# Mutating a minibinder against the RibD deaminase domain

A methionine on a target loop offers its flexible, nonpolar side chain to two binder helices at once. It belongs to the CMP/dCMP-type deaminase domain of RibD, a riboflavin biosynthesis protein from Haemophilus influenzae. All structures and outcomes here are computed predictions, untested by experiment.

Target sequence: SQDCVFMQRALDLAAKGQYTTTPNPSVGCVLVKNGEIVGEGFHFKAGQPHAERVALAQAGENAKGATAYVTLEPCAHYGRTPPCALGLIEAGVVKVIAAMQDPNPQVAGKGLKMLSDAGIEST

Starting 78-residue minibinder: DAVEREFERLVREIEGRGTPVFLEFAENFRRNARRALRMNLDRKLRRLYFRLYIRQARFFLRNMLEDSEEGLRYYLNR

Co-folded model of the target and the binder:
């Protein structure tokens, strides 16, 4: 399916960071609109942008109306940057497919809830 | 399936650490596995999801941070 194709791409992108992101987890993101990738990215190194931010920067205004395939639940909290879930909301993304909800109990589910509360279909 | 069995082994290892934090992580990993199995993923994609879960479980076991607000920000926003 198209979901399989695009999530496979997000997973492949995440693998590019597997040797550089420690202590951060590896994350990949693909933004799709009308069956085409409009932005993609992966988290390269701690202290640098998360995969969602890289993908959003690449897509620019094309992120509006897109579906986001992301390997890990977008964060809902402030750290060094605003929450990635908020960035997806503000860009006008209409659907988010996460391969994994964050297993950390302090944050698990909060990103997906933020997306859902904003009217974004999230799974 | 070999990837699903390896994932379950890692979750049991996390659970075996025995603290409330590790028990809660183990449950959240299991919740992810149950969710993935309920989805109609093709076999190839399902294996990739479980390989991701294995990587995350190994990452957790190797790099567990304390339950602190600062540690959490460092862990998630680095």
């Amino acid at each position: 399916s198209q979901d399989c194709v695009f999530m496979q791409r997000a997973l492949d992108l995440a693998a590019k960071g597997q040797y550089t992101t420690t202590p951060n987890p590896s994350v990949g993101c693909v933004l799709v609109k009308n069956g085409e990738i409009v932005g993609e990215g992966f988290h390269f190194k701690a202290g640098q942008p998360h995969a969602e931010r890289v993908a959003l920067a690449q897509a620019g205004e094309n992120a509006k109306g897109a579906t986001a395939y992301v390997t890990l639940e977008p964060c809902a909290h402030y750290g060094r940057t605003p929450p990635c879930a908020l960035g997806l909301i503000e860009a006008g993304v209409v659907k988010v497919i996460a391969a994994m909800q964050d297993p950390n109990p302090q944050v698990a589910g909060k990103g997906l809830k933020m997306l859902s509360d904003a009217g974004i279909e999230s799974t | 399936d070999a990837v699903e069995r390896e994932f379950e082994r890692l979750v049991r290892e996390i659970e075996g650490r025995g603290t409330p934090v590790f028990l809660e992580f183990a449950e959240n990993f299991r919740r992810n596995a149950r969710r993935a199995l309920r989805m109609n993923l093709d076999r190839k994609l399902r294996r990739l999801y479980f390989r991701l879960y294995i990587r995350q479980a190994r990452f957790f076991l190797r790099n567990m941070l304390e339950d602190s607000e600062e540690g959490l920000r460092y862990y998630l926003n680095r």

That methionine is M100. Binder helix 2 follows the target loop from M100 to P105, helix 3 stretches from the target helix bearing M7 and L11 to the P23–P25 loop, and helix 4 reaches target Q106 and V107. Each round mutates the current lead, initially the starting design, and only improvements carry forward.

## Round 1: N32H and L48H

The predicted consequence of N32H with L48H is a large loss in complex formation. In the lead, binder N32 touches target M100 and Q101 and hydrogen-bonds to the Q101 backbone, while binder L48 meets target Q8 and L11. The variant cannot be placed reliably. Histidine may fit either site poorly, but the effects cannot be separated.

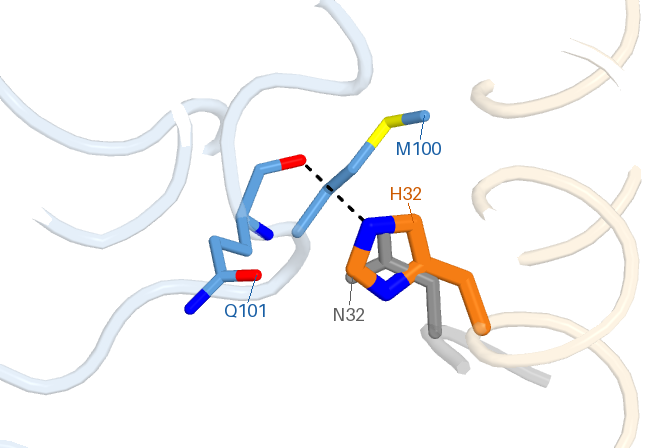
N32H beside target M100 and Q101, with the old side chain gray, the new one orange and target residues blue. In every panel, a dashed line is a polar contact in that particular model; a bond that most other predictions lack is treated as absent in the text.

## Round 2: Y49W

For Y49W, the predicted outcome is essentially unchanged affinity. Tryptophan keeps tyrosine's contacts with target M7 and A99 and adds a hydrogen bond to the A99 backbone. Either aromatic seems adequate for this nonpolar patch.

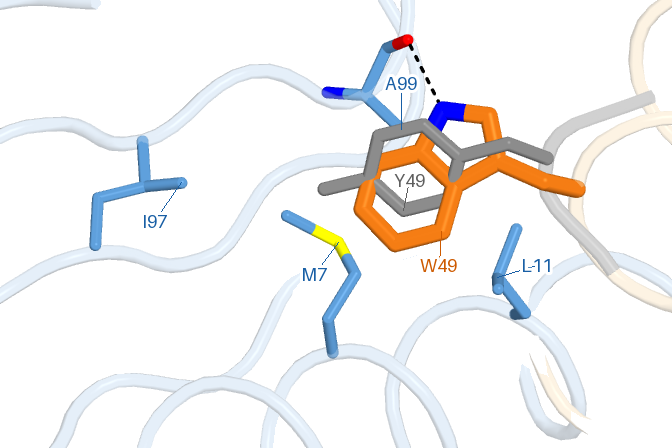
Y49W with target M7, L11, I97 and A99.

## Round 3: N32D and L76T

Our model suggests that N32D with L76T severely hinders recognition of the target. No dependable pose emerges. Aspartate lacks the amide donor that probably bonds to the target Q101 backbone, and threonine shortens a leucine that rested on target V107. Both double mutants involving binder N32 fare badly, which casts suspicion on that position without isolating it.

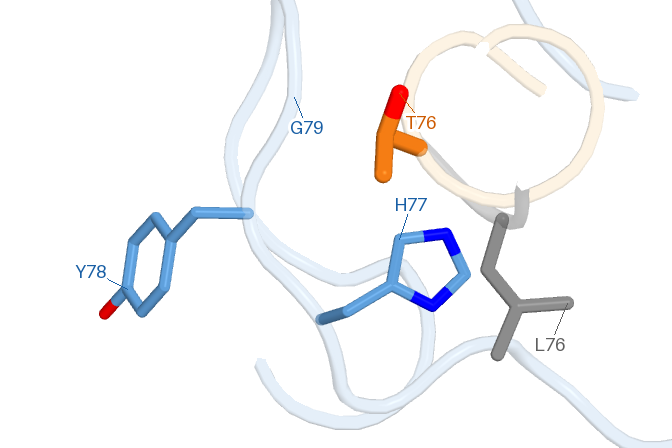
L76T near target H77, Y78 and G79, with the old binder laid onto the new pose.

## Round 4: R78I

The R78I variant's engagement with the target is expected to hold steady. The terminal arginine hydrogen-bonds to target P23 and N24, whereas isoleucine settles against target H43 and G47 through H50. New packing may offset the lost polar bonds.

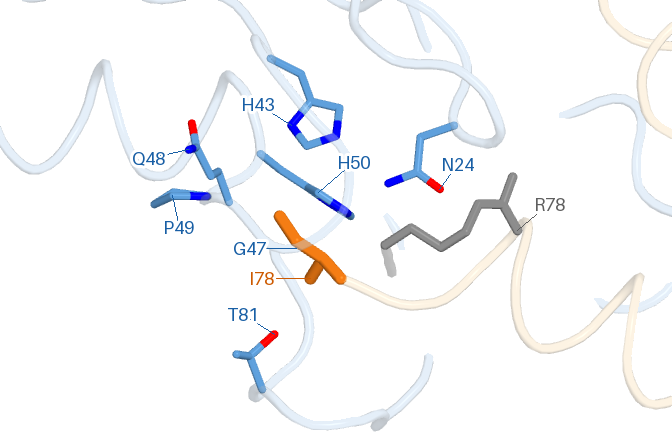
R78I with target N24, H43, G47 through H50, and T81.

## Round 5: L45Y and D67L

L45Y with D67L brings a large computed loss in complex formation. Binder L45 lies against target C4 and M7, while binder D67, in a loop, has no stable partner. The variant's placement is uncertain. Tyrosine might crowd the target helix, though the loop mutation could also be responsible.

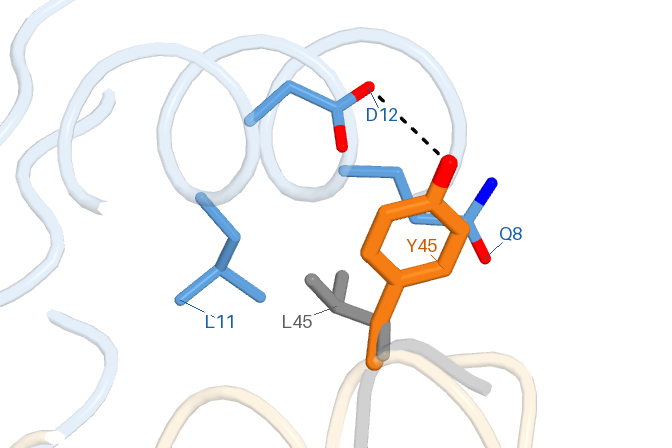
L45Y near target Q8, L11 and D12, with the old binder overlaid on the new pose.

## Round 6: L72H

For L72H, the prediction is a loss of affinity. Binder L72, on helix 4, rests on target Q106, but histidine finds no lasting contact. The binder shifts, and its F25 leaves target N104 and P105, so the leucine may help hold the pose.

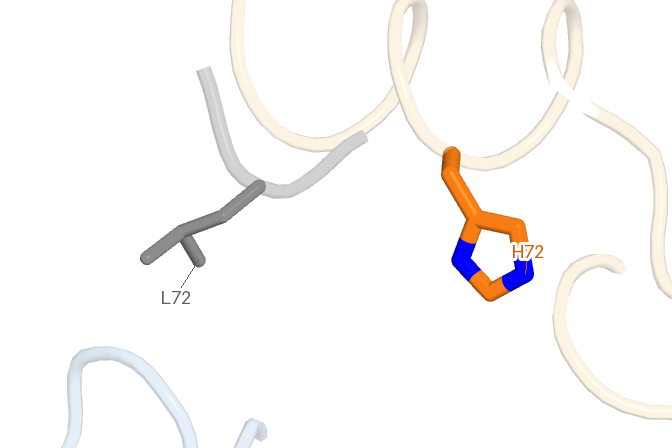
L72H, with the old binder superimposed on the new pose and no target residue close enough to draw.

## Round 7: F29V

Our model suggests that F29V has little effect on recognition. The phenylalanine on helix 2 covers target M100 and P103, whereas valine only grazes P103. The pose changes, bringing binder M39 onto target A99 and binder L41 onto target L11, perhaps in compensation.

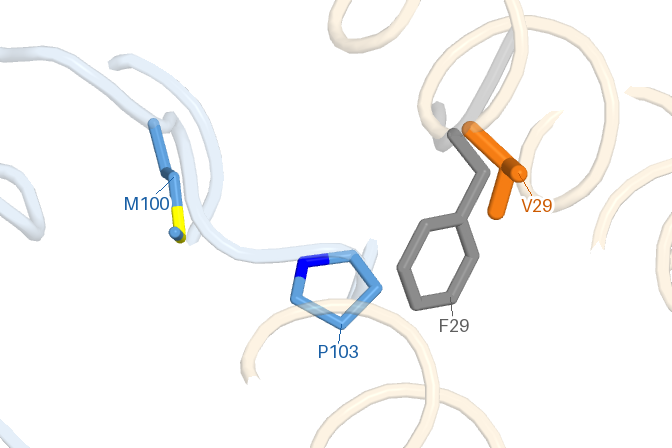
F29V with target M100 and P103.

## Round 8: R73E

The R73E variant's engagement is predicted to fade. Neither side chain makes a persistent target contact from helix 4, yet the binder moves, its F25 losing target N104 and P105 and its F29 losing target M100. Local contacts do not explain why this charge reversal matters.

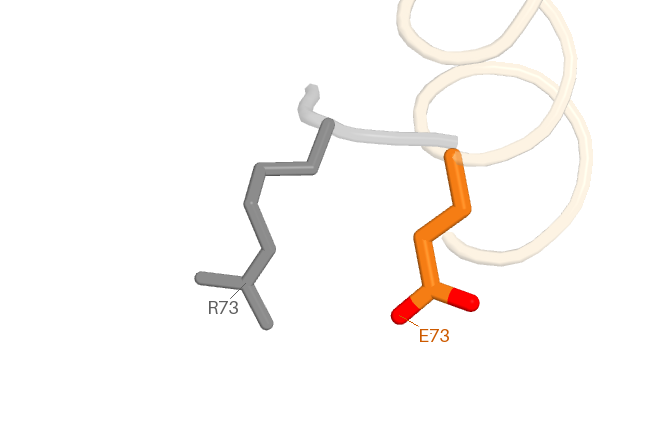
R73E, with the old binder laid onto the new pose and no target residue within drawing range.

## Round 9: E24I

E24I makes no appreciable difference to modelled complex formation. Glutamate and isoleucine both lean on target P105 from helix 2, suggesting that this contact depends more on side-chain carbons than on charge.

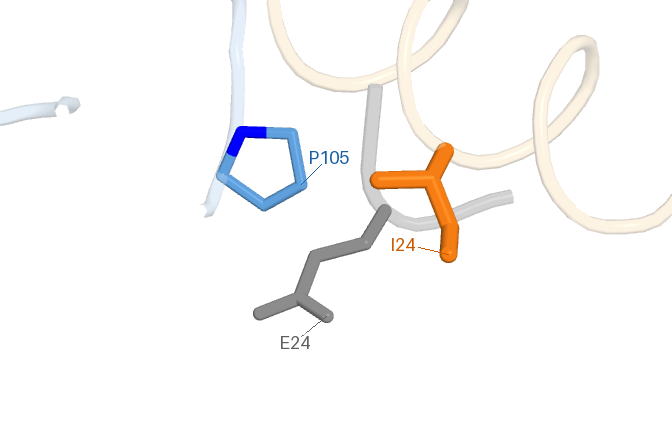
E24I beside target P105.

## Round 10: L72F

For L72F, the predicted outcome is weaker affinity. The ring meets target V107 instead of Q106, and the pose shifts, costing binder F25 and N28 their packing against target P103. As with histidine, a change here appears to disturb helix 2 in this lead.

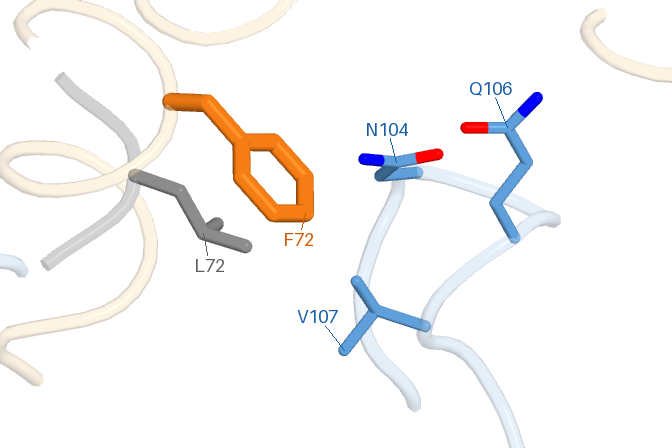
L72F with target N104, Q106 and V107.

## Round 11: R55T

Our model suggests that R55T leaves recognition much as it is. The arginine on helix 3 only brushes target S26, and threonine has no regular partner, so there is probably little to lose. The starting design remains the current lead.

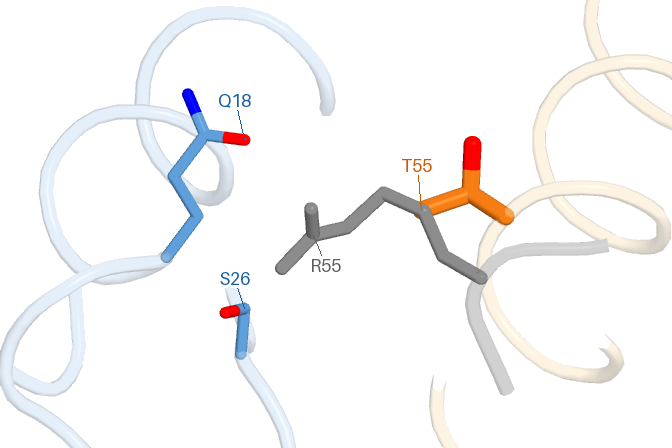
R55T with target Q18 and S26.

## Round 12: Y53F

The Y53F variant's engagement is predicted to intensify. Removing the hydroxyl from this helix 3 residue sacrifices a hydrogen bond to the target A99 backbone but keeps the ring on M100. Binder L52 now reaches that methionine too, and binder Y75 bonds to target D102. Burying a hydroxyl means stripping away its water, a cost the old bond may not repay. Y53F joins the current lead.

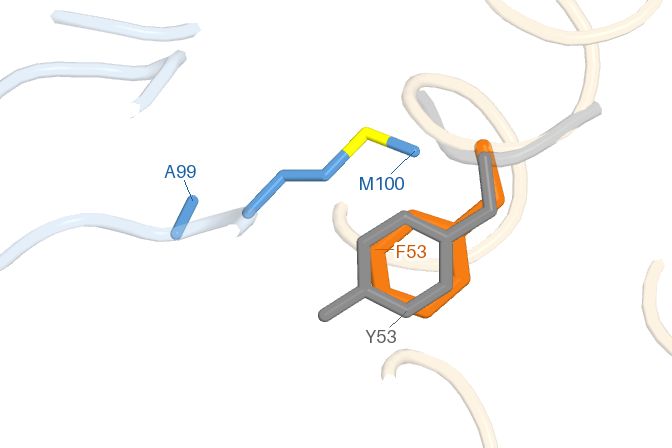
Y53F with target A99 and M100.

## Round 13: Y75N

Y75N has no clear consequence for computed complex formation. Asparagine preserves the hydrogen bond from helix 4 to target D102 and trades contact with target N104 for P25. The retained bond may explain the tolerance.

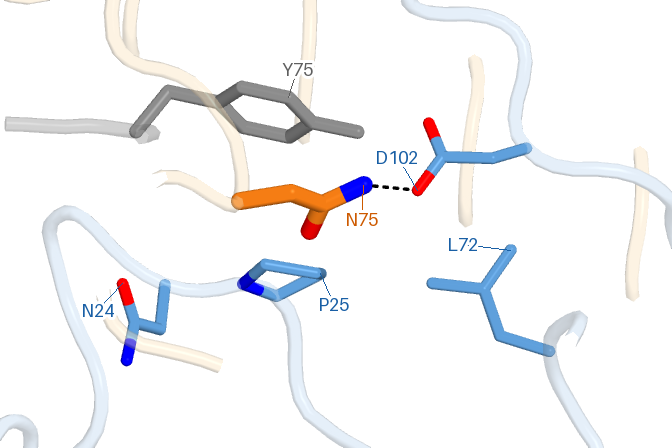
Y75N near target N24, P25, L72 and D102, with the old binder overlaid on the new pose.

## Round 14: R62E

For R62E, predicted affinity stays about level. Arginine's hydrogen bond from helix 3 to target T22 disappears, and glutamate finds no replacement. That bond may be dispensable, or balanced by gains such as one between binder R55 and target Q18.

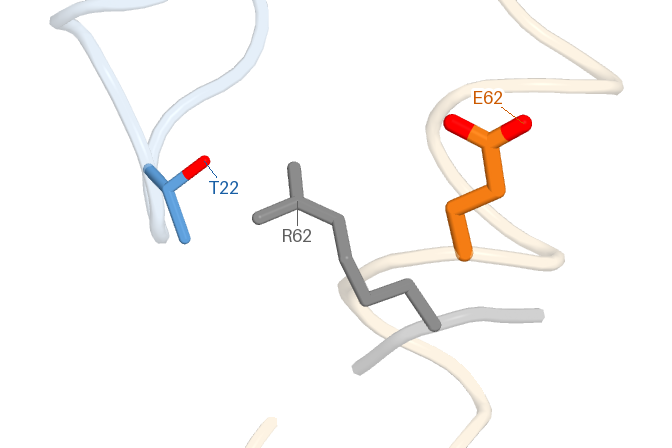
R62E beside target T22.

## Round 15: L52F

Our model suggests that L52F enhances recognition of the target. Leucine on helix 3 contacts target L11, T71 and M100. Phenylalanine keeps these and extends to the target's A14 and L72, apparently filling a largely nonpolar pocket more completely. The current lead now carries L52F and Y53F.

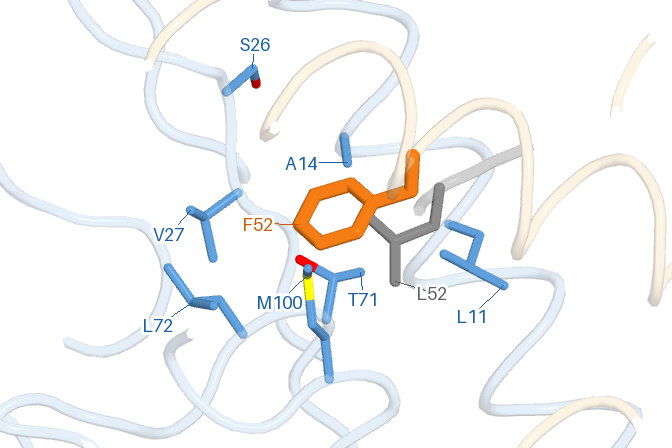
L52F among target L11, A14, S26, V27, T71, L72 and M100.

## Round 16: R35Y

The R35Y variant's engagement is expected to weaken. Arginine reaches from helix 2 to hydrogen-bond with the backbone of target A98 and A99, while tyrosine merely skims target Q101. A rigid ring probably cannot reproduce the bonds of arginine's flexible, donor-rich side chain.

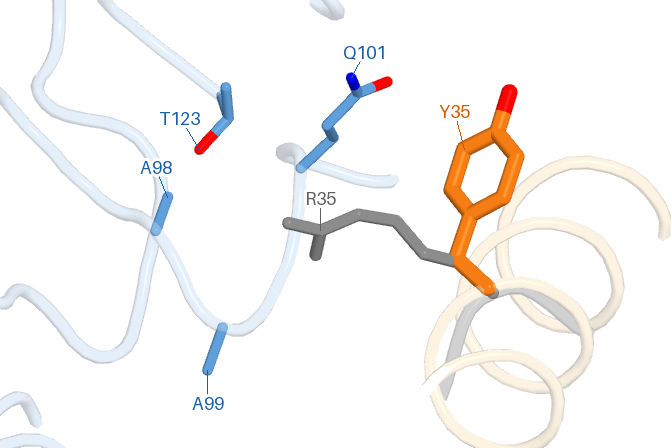
R35Y with target A98, A99, Q101 and T123.

## Round 17: Q56W and F59Y

The modelled consequence of Q56W with F59Y is a loss in complex formation. On helix 3, tryptophan retains glutamine's contacts with target P25 and M100, adding target L72 and a bond to the S26 backbone. Tyrosine, like phenylalanine, covers target P23 through P25. However, binder F52 loses target L72 and binder F29 loses target M100. Tryptophan may compete with its neighbors, but neither mutation is tested alone.

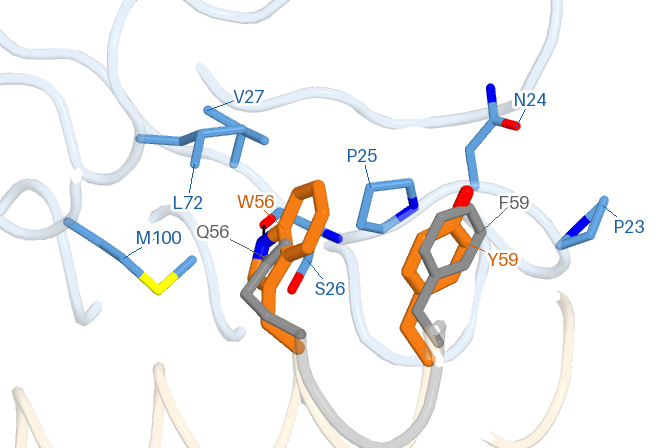
Q56W and F59Y with target P23 through V27, L72 and M100.

## Round 18: F25A and F60W

For F25A with F60W, the predicted outcome is a slight gain of affinity. Alanine gives up most of phenylalanine's contact with target P103 through P105. Meanwhile tryptophan reaches target N104 from helix 3, where binder F60 had no steady partner, and binder V21 gains target P105. The larger ring may use the vacated space, though the credit belongs to the pair. Both join the current lead.

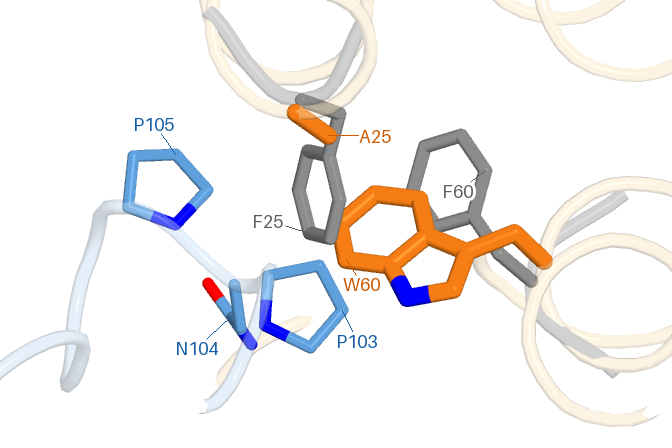
F25A and F60W with target P103, N104 and P105.

## Round 19: L72Y

Our model suggests that L72Y scarcely affects recognition. Tyrosine loses leucine's contact with target Q106, while binder W60 gains target P105 and binder Y74 gains target N24 and A46. The altered lead may tolerate a ring here better than the start does, but the contacts do not settle why. Leucine stays.

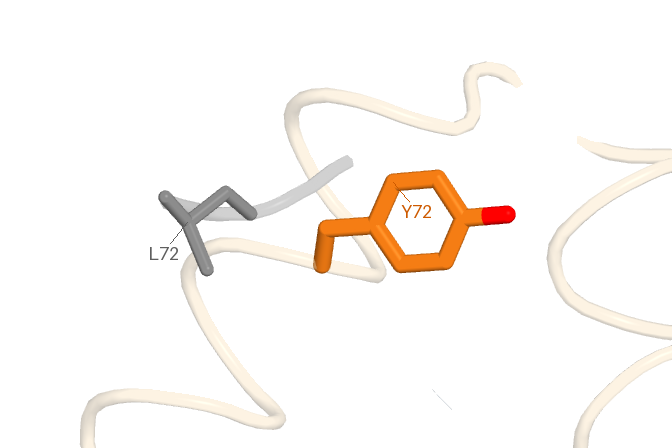
L72Y, with the old binder superimposed on the new pose and no target residue near enough to draw.

## The design with F25A, L52F, Y53F and F60W

The best design of the series is the lead from round 18. It is predicted to bind far better than the start, with a confidently modelled interface.

Final sequence: DAVEREFERLVREIEGRGTPVFLEAAENFRRNARRALRMNLDRKLRRLYFRFFIRQARFWLRNMLEDSEEGLRYYLNR

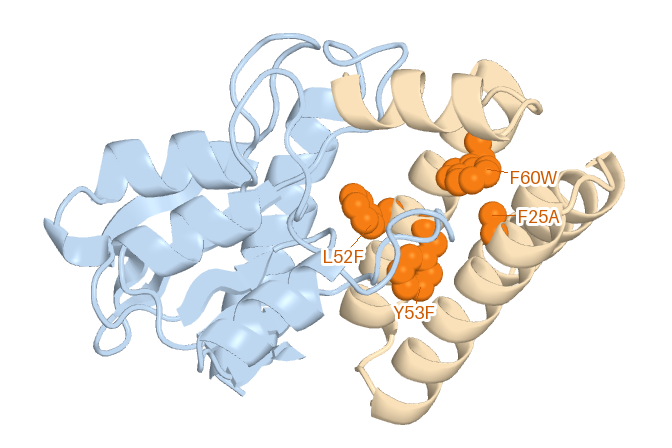
The whole final complex, with the target pale blue, the binder pale orange, and the F25A, L52F, Y53F and F60W side chains as orange spheres.

## What this target wants from a binder

The predictions favor nonpolar rings around target M100: binder F52 in the pocket lined by target L11, A14, T71 and L72, and phenylalanine over tyrosine at binder position 53. Binder L45, L48 and an aromatic at 49 extend this surface along the target helix, while binder Q56 and F59 meet the target's P23–P25 loop.

Along the target's A98–P105 stretch, the favored designs keep backbone hydrogen-bond partners at binder N28 and N32. They also keep R35, which outperforms tyrosine although its bonds do not appear in the final interface. Pairing a small residue at binder position 25 with tryptophan at 60 helps slightly. Binder positions 24, 29, 55, 62, 75 and 78 each tolerate the substitution tried.

The predictions disfavor R73E, R35Y and, in the starting background, histidine or phenylalanine at binder position 72. They also disfavor Q56W with F59Y and, most strongly, the pairs that alter binder N32 or L45, although the blame within each pair remains unresolved.